# Reading a nanobody interface with a HypC-family chaperone

An arginine, long and positively charged, sits beside a patch of leucines on the strands of our target, a HypC/HybG/HupF family hydrogenase formation chaperone from a Geodermatophilaceae bacterium. The binder is a nanobody. All structures and binding effects here are computed from modelled interfaces, and none is measured.

Target sequence: MCLTVPGQILGLAPDSLGQVALVDVIGVSRRVNVGTLDDEQQVGPGDWILIHMGCALAKIDETEATRLLGSLTPGSHPGSSADPR

Starting nanobody: QVQLQESGGGLVQAGGSLRLSCVASGRLSSSTTTVWFRQAPGKERKFVAAIQNGKPYYAESVKGRFTISRDNAKNTVHLQMNSLKPEDTAVYYCHSFDFDTYAEYWGKGTQVTVSS

Computed backbone of the complex, before any changes:
Amino acid sequence: MCLTVPGQILGLAPDSLGQVALVDVIGVSRRVNVGTLDDEQQVGPGDWILIHMGCALAKIDETEATRLLGSLTPGSHPGSSADPR
Amino acid sequence: QVQLQESGGGLVQAGGSLRLSCVASGRLSSSTTTVWFRQAPGKERKFVAAIQNGKPYYAESVKGRFTISRDNAKNTVHLQMNSLKPEDTAVYYCHSFDFDTYAEYWGKGTQVTVSS
């Protein structure tokens, strides 16, 4: 299933020239290609992005991220309450 | 093998302060990102603050009240929490990701309780 989902950046891979980020996606850490964003959309830890097929589509704010996650909550995903691991 | 250990949690009155520490048992590379999360009972885990390459980052809800810092000599990341509110009550978790080894580490958490 190809979904467009919000994720929150935890850090940028230093050897990727800012092109790869570690992102928290509904409680799961994933590496995401953020080199697809426009140069003016610099991102860092704590920023939210919209992800499709492993690539960032856009930088979004926390209000928009919360709205989108709310629309997914009714049984679409296991949720973001995973234990730290 | 690296292990993370949080400390500094406890019970504090609203308006008070606590200082959390996250100590790594082994060397982490300079590329390491360390993130504090918090999770209140029955709620989703939330980003609080991160430090990468000496630069701090904060969730909007804690800006101006919390300060993250790293002491490389002691392999320790601190979270100074001032002006605490009951809404800050949660278990605080330390998370590190080392981009040189692609290793991911978590602590077991430390409880912070802020009473009215």

Numbering runs sequentially along each chain and follows no antibody scheme. The arginine is target R31, and the leucines are L10, L12 and L22. Each step makes replacements in the parent sequence, meaning the best design so far.

## CDR3 and the surface around L12

We begin with F97Y+F99S in the nanobody's CDR3 loop. F97 rests on target L22, while F99 covers target G11, L12, A13, P14 and L22. The predicted effect on binding is strongly detrimental, and the model cannot place the variant reliably. Serine probably leaves a broad nonpolar surface uncovered, although this step cannot separate the replacements.

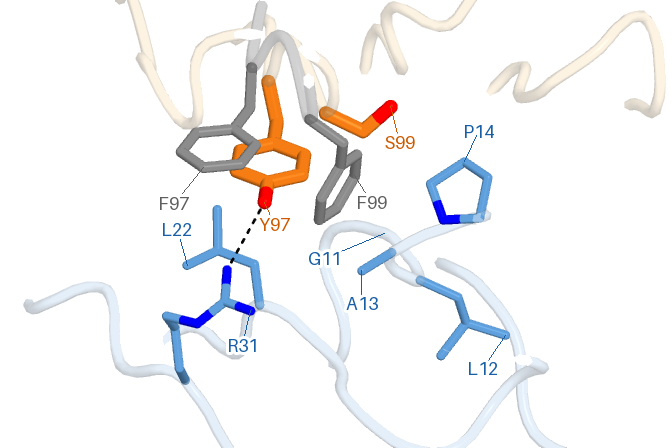
F97Y+F99S near target G11 to P14, L22 and R31, with old side chains gray, new ones orange and target residues blue. Dashes in these pictures mark polar contacts in a single prediction; the description keeps to bonds found in a majority of the models.

Next comes F99W+A103R. F99 lies on the patch just described, and A103 has no lasting contact with the target. With this pair, we see tighter predicted binding, so it becomes the parent sequence. W99 lies against target L12, A13, P14 and L22, and binder Q52 now leans on L12. R103 makes no consistent contact, so the larger ring is the likelier contributor.

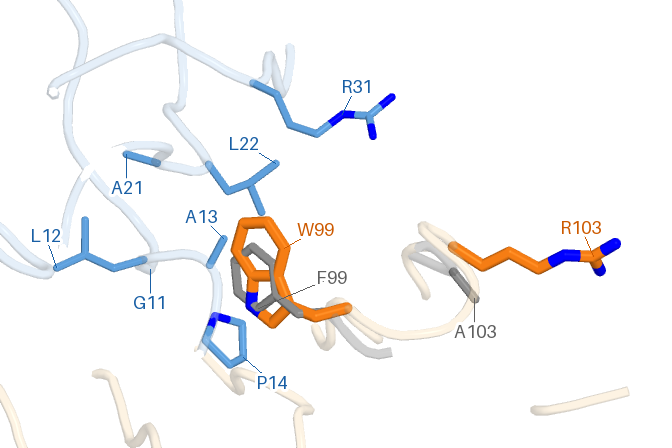
F99W+A103R near target G11 to P14, A21, L22 and R31.

In N53R+E104Q, N53 in CDR2 starts without a stable contact, and E104 in CDR3 hydrogen-bonds to target S29. The pair renders the binder much less sticky in the prediction. Q104 keeps the hydrogen bond and R53 only grazes target P14, so the contacts do not explain the loss.

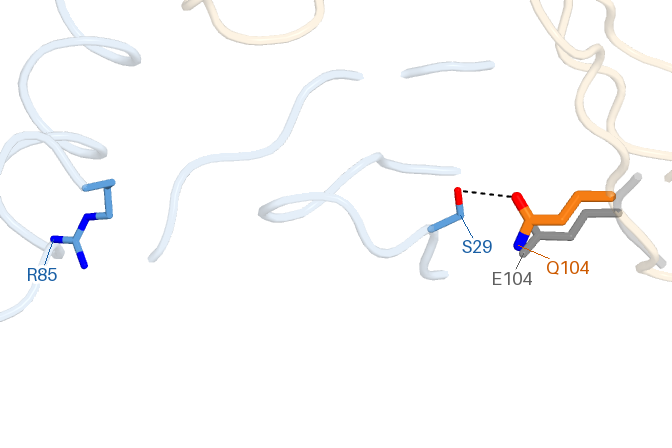
E104Q, from N53R+E104Q, near target S29 and R85.

## CDR1 and the strand carrying L10

T33F replaces a small CDR1 residue that just brushes target L10 and G11. Its computed effect on binding is favorable, and it joins the parent sequence. F33 settles on L10, G11 and L22. Glycine has no side chain, which plausibly leaves room for a flat ring between the leucines. Binder W99 also gains contact with target L17 and V20 and a hydrogen bond to the L12 backbone, suggesting that F33 helps seat it.

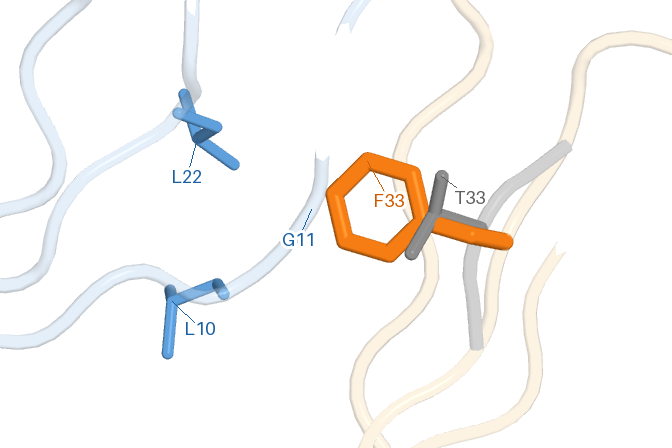
T33F near target L10, G11 and L22.

## The aromatic rings of the binding face

Y57L+Y102F alters two tyrosines: Y57 in CDR2 rests on target P45, and Y102 in CDR3 on target R31. If we introduce both, we see far looser predicted binding, with no dependable pose. Aromatic rings stack well on proline and arginine. Losing the ring at 57, the hydroxyl at 102, or both could be responsible.

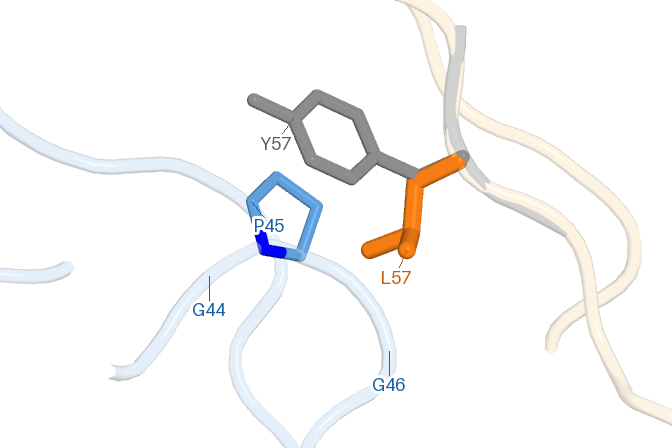
Y57L, from Y57L+Y102F, laid onto the earlier design's pose near target G44, P45 and G46.

W99F acts on a residue that hydrogen-bonds to the target's L12 backbone and touches L12, A13, P14, L17, V20, A21, L22 and R31. It makes the modelled binder much less sticky. F99 retains only L12, A13, P14 and L22, and a new contact between binder A50 and target P45 does not compensate. This single replacement shows that tryptophan matters in this parent sequence, probably for its reach and its ring NH, a hydrogen-bond donor that phenylalanine lacks.

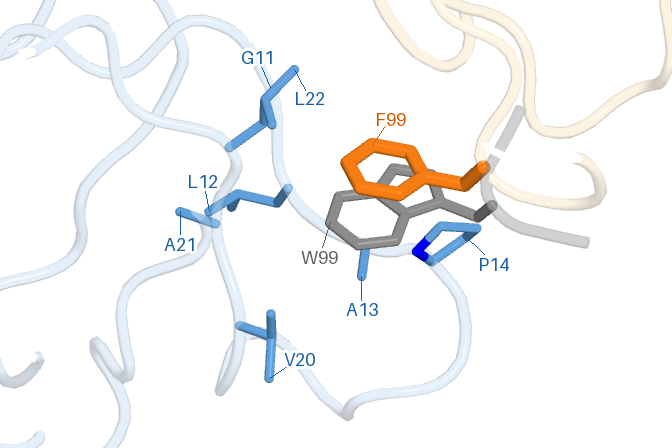
W99F near target G11 to P14 and V20 to L22.

W99Y+E104Y changes the same tryptophan along with E104, which now only skims target S29. The expected effect on binding is severely detrimental, and no convincing complex emerges. Tyrosine can donate a hydrogen bond, but from a different place than tryptophan and on a smaller ring. The added bulk at 104 may also hurt.

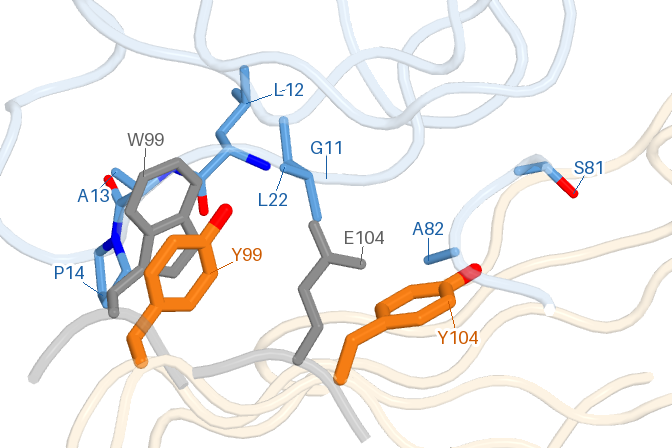
W99Y+E104Y near target G11 to P14, L22, S81 and A82.

In F33W+E104D, the outgoing F33 covers target L10, G11 and L22, and E104 lightly touches S29. Here we see much looser computed binding. W33 reaches the same residues and D104 hydrogen-bonds to S29, while binder A50 gains P45. However, binder V35 loses L10, and W99 loses L17 and its backbone hydrogen bond. The larger ring may push its neighbors out of place, though D104 cannot be excluded.

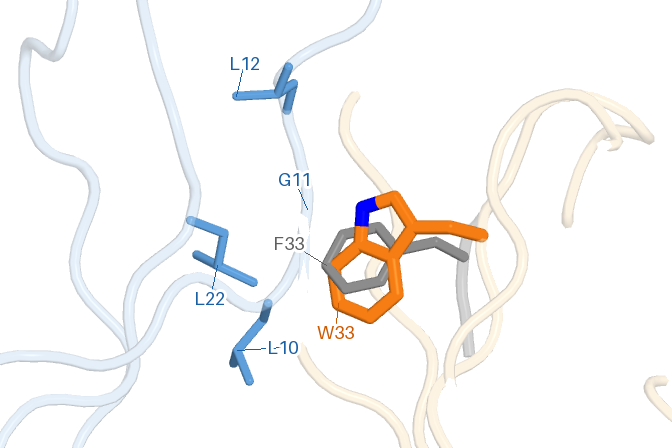
F33W, from F33W+E104D, near target L10, G11, L12 and L22.

## The contacts with L10, P45 and R31

A50L+Y102F enlarges a CDR2 alanine that grazes target L10 and P45, and removes the hydroxyl from the ring on target R31. The binder is predicted to become far less sticky, and its placement is uncertain. There may be no room for leucine at 50. Y102F also appeared alongside Y57L, so it is suspect too, but it is never tested alone.

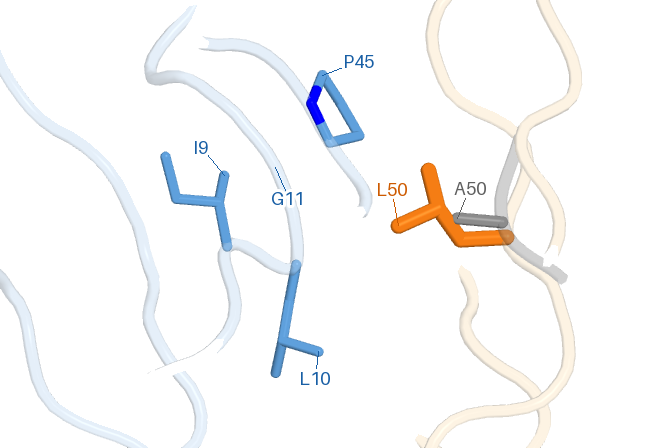
A50L, from A50L+Y102F, near target I9, L10, G11 and P45.

F33I+Y102H exchanges the ring on target L10, G11 and L22 and the ring on R31. The modelled effect on binding is strongly detrimental, leaving no trustworthy pose. Isoleucine is nonpolar but branched, so it may fit poorly over G11. Histidine offers R31 a smaller ring.

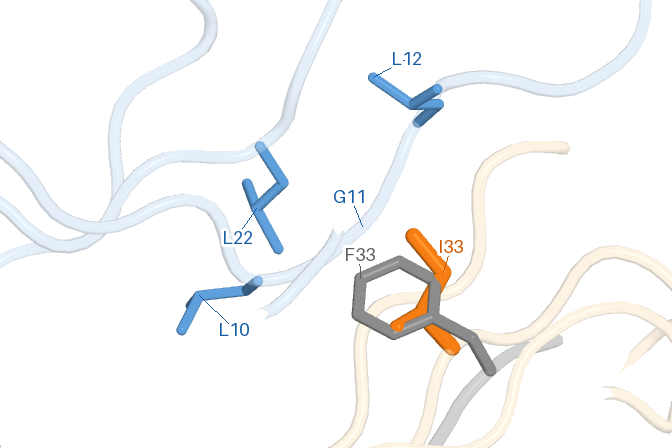
F33I, from F33I+Y102H, near target L10, G11, L12 and L22.

F33R+Y102R puts arginine in place of those same rings, on the leucine patch and on R31. With both, we see far looser predicted binding, and the model settles on no clear arrangement. In the parent's pose, one positive charge would sit among leucines and the other beside target R31, and either is likely to be costly.

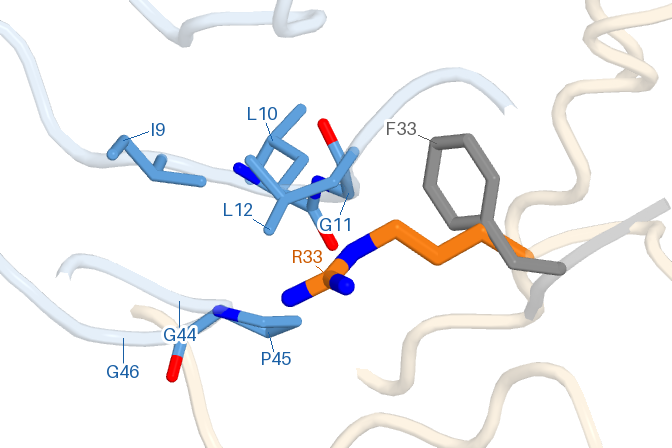
F33R, from F33R+Y102R, laid onto the earlier design's pose near target I9 to L12 and G44 to G46.

## CDR3 over L22 and S29

H95F+F97Y involves H95, which only brushes target L10, L22 and S29, and F97, which rests on L22. The pair renders the binder stickier in the prediction and enters the parent sequence. F95 packs against L10 and L22, plausibly suiting them better than polar histidine. Y97 keeps L22 and adds a hydrogen bond to R31. Since tyrosine is accepted here, F99S looks like the main problem in our first step.

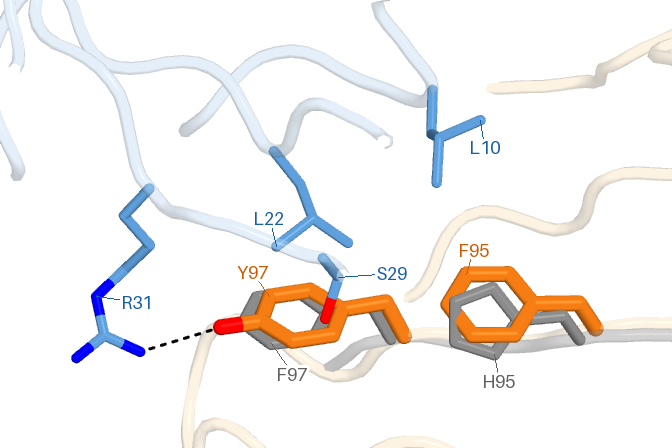
H95F+F97Y near target L10, L22, S29 and R31.

Y97F removes the hydroxyl that bonds to target R31 from the ring lying on L22. The computed effect on binding is about neutral, and the parent sequence keeps Y97. F97 still covers L22. The hydrogen bond therefore seems to add little, which points to F95 as the source of the preceding gain.

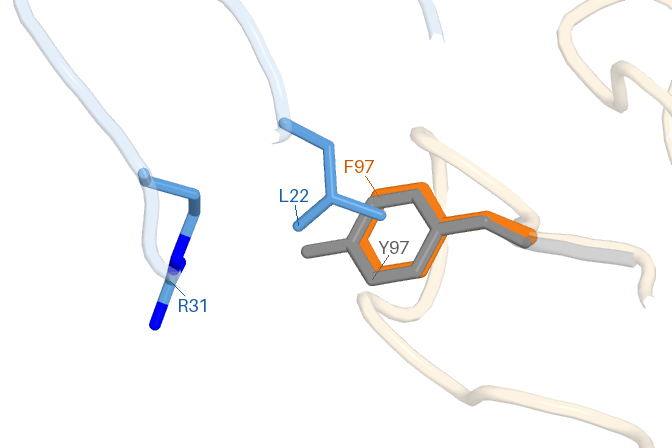
Y97F near target L22 and R31.

A50K+W99L changes the alanine at the edge of target L10 and P45, and the tryptophan spanning L12 to R31. If we introduce these, we see much looser predicted binding and no reliable pose. Leucine has neither tryptophan's breadth nor its donor, and lysine brings a long, charged chain into nonpolar surroundings. Either could account for the result.

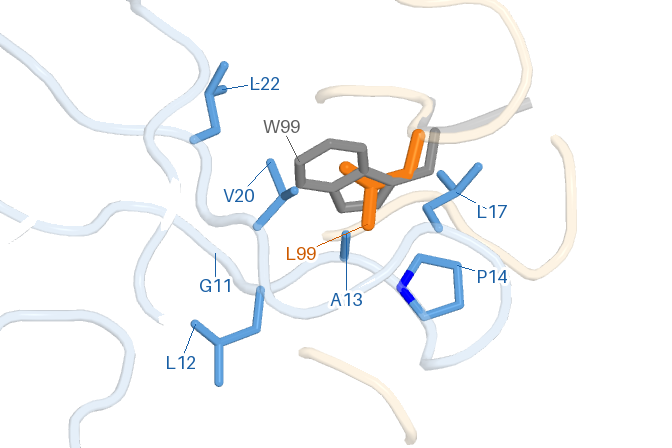
W99L, from A50K+W99L, laid onto the earlier design's pose near target G11 to P14, L17, V20 and L22.

E104R reverses the charge of a residue that, in this parent sequence, hydrogen-bonds to target S29. It leaves the modelled binder far less sticky. R104 lands close to target R31, the binder shifts, and W99 loses L17. Repulsion between the arginines is the likely cause.

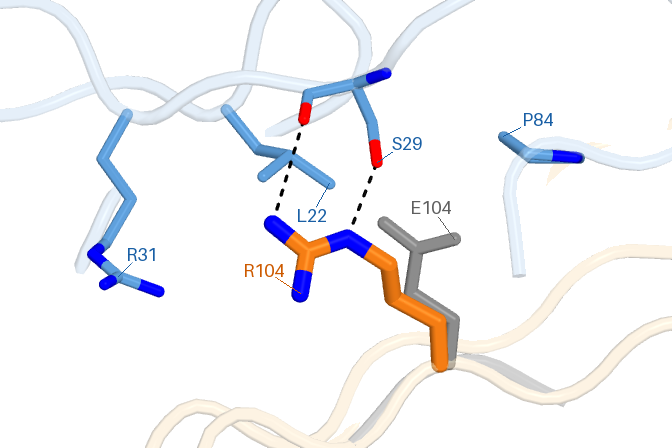
E104R near target L22, S29, R31 and P84.

## Both sides of the leucine patch

A50R+Y97W enlarges A50, which skims target L10 and P45, and Y97, which touches L22 and bonds to R31. The predicted effect on binding is heavily detrimental, and the complex cannot be modelled with confidence. Crowding at either position is plausible. Each larger residue tried at 50 has fared poorly, but always with a partner replacement.

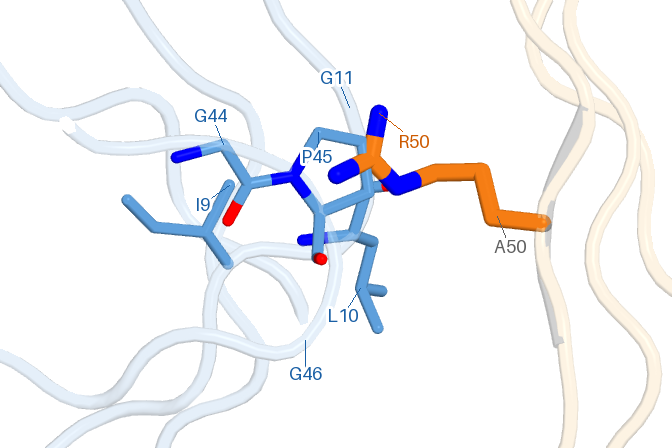
A50R, from A50R+Y97W, laid onto the earlier design's pose near target I9 to G11 and G44 to G46.

F33Y+F95H alters two phenylalanines that share target L10 and L22, with F33 also covering G11. With this pair, we see far looser computed binding. Y33 keeps those contacts, but H95 barely reaches L10, and W99 loses L17 and its bond to the L12 backbone. W99 had both earlier with H95 present, so the hydroxyl at 33 may be what disturbs it, while histidine thins the packing.

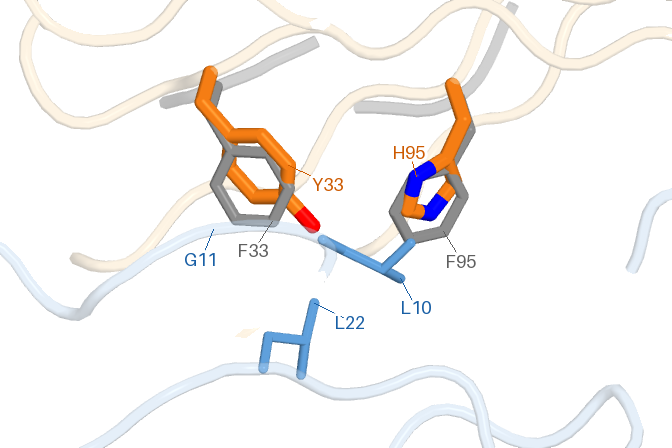
F33Y+F95H near target L10, G11 and L22.

E104Q removes the charge from the glutamate that hydrogen-bonds to target S29. The binder is predicted to be about as sticky as before, and the parent sequence stays. Q104 only brushes S29, while binder R45 forms a salt bridge with target D24. A negative charge at 104 seems dispensable, which suggests that N53R caused the earlier loss with N53R+E104Q, although the parent differed.

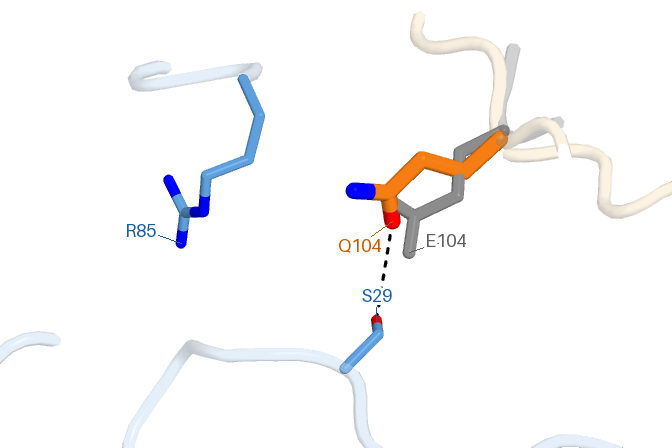
E104Q near target S29 and R85.

## What the target wants

The best design carries T33F+H95F+F97Y+F99W+A103R. It is predicted to bind far better than the starting nanobody, with a confidently modelled interface.

Final nanobody: QVQLQESGGGLVQAGGSLRLSCVASGRLSSSTFTVWFRQAPGKERKFVAAIQNGKPYYAESVKGRFTISRDNAKNTVHLQMNSLKPEDTAVYYCFSYDWDTYREYWGKGTQVTVSS

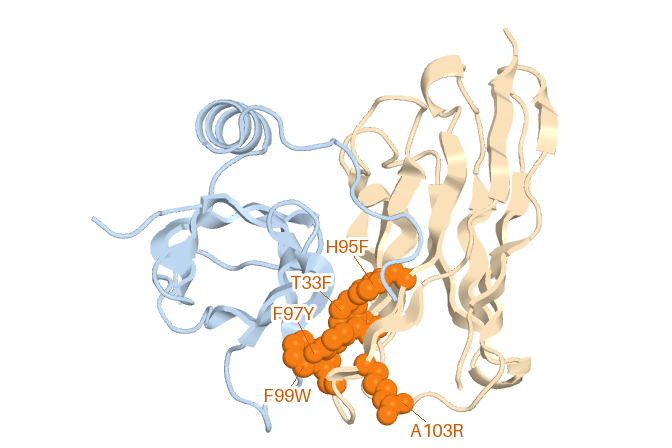
The whole final complex, with the target pale blue, the binder pale orange and side chains that differ from the start as orange spheres.

The predictions favor well-fitted aromatic rings over the target's leucines. Binder position 99 wants tryptophan, which spreads from L12 to R31 and bonds to the L12 backbone. Positions 33 and 95 want phenylalanine against L10 and L22, and 97 accepts tyrosine or phenylalanine. Around this core, binder V35 and F37 meet L10, Q52 bonds to the L12 backbone, F47 and Y57 rest on P45, Y102 lies on R31, and W106 touches P84.

The predictions disfavor a smaller side chain at 99 and arginine at 104, near target R31; glutamate or glutamine serves there. On weaker evidence from paired replacements, they also favor keeping A50 small, leaving N53, Y57 and Y102 alone, and avoiding larger, branched or polar substitutes for F33.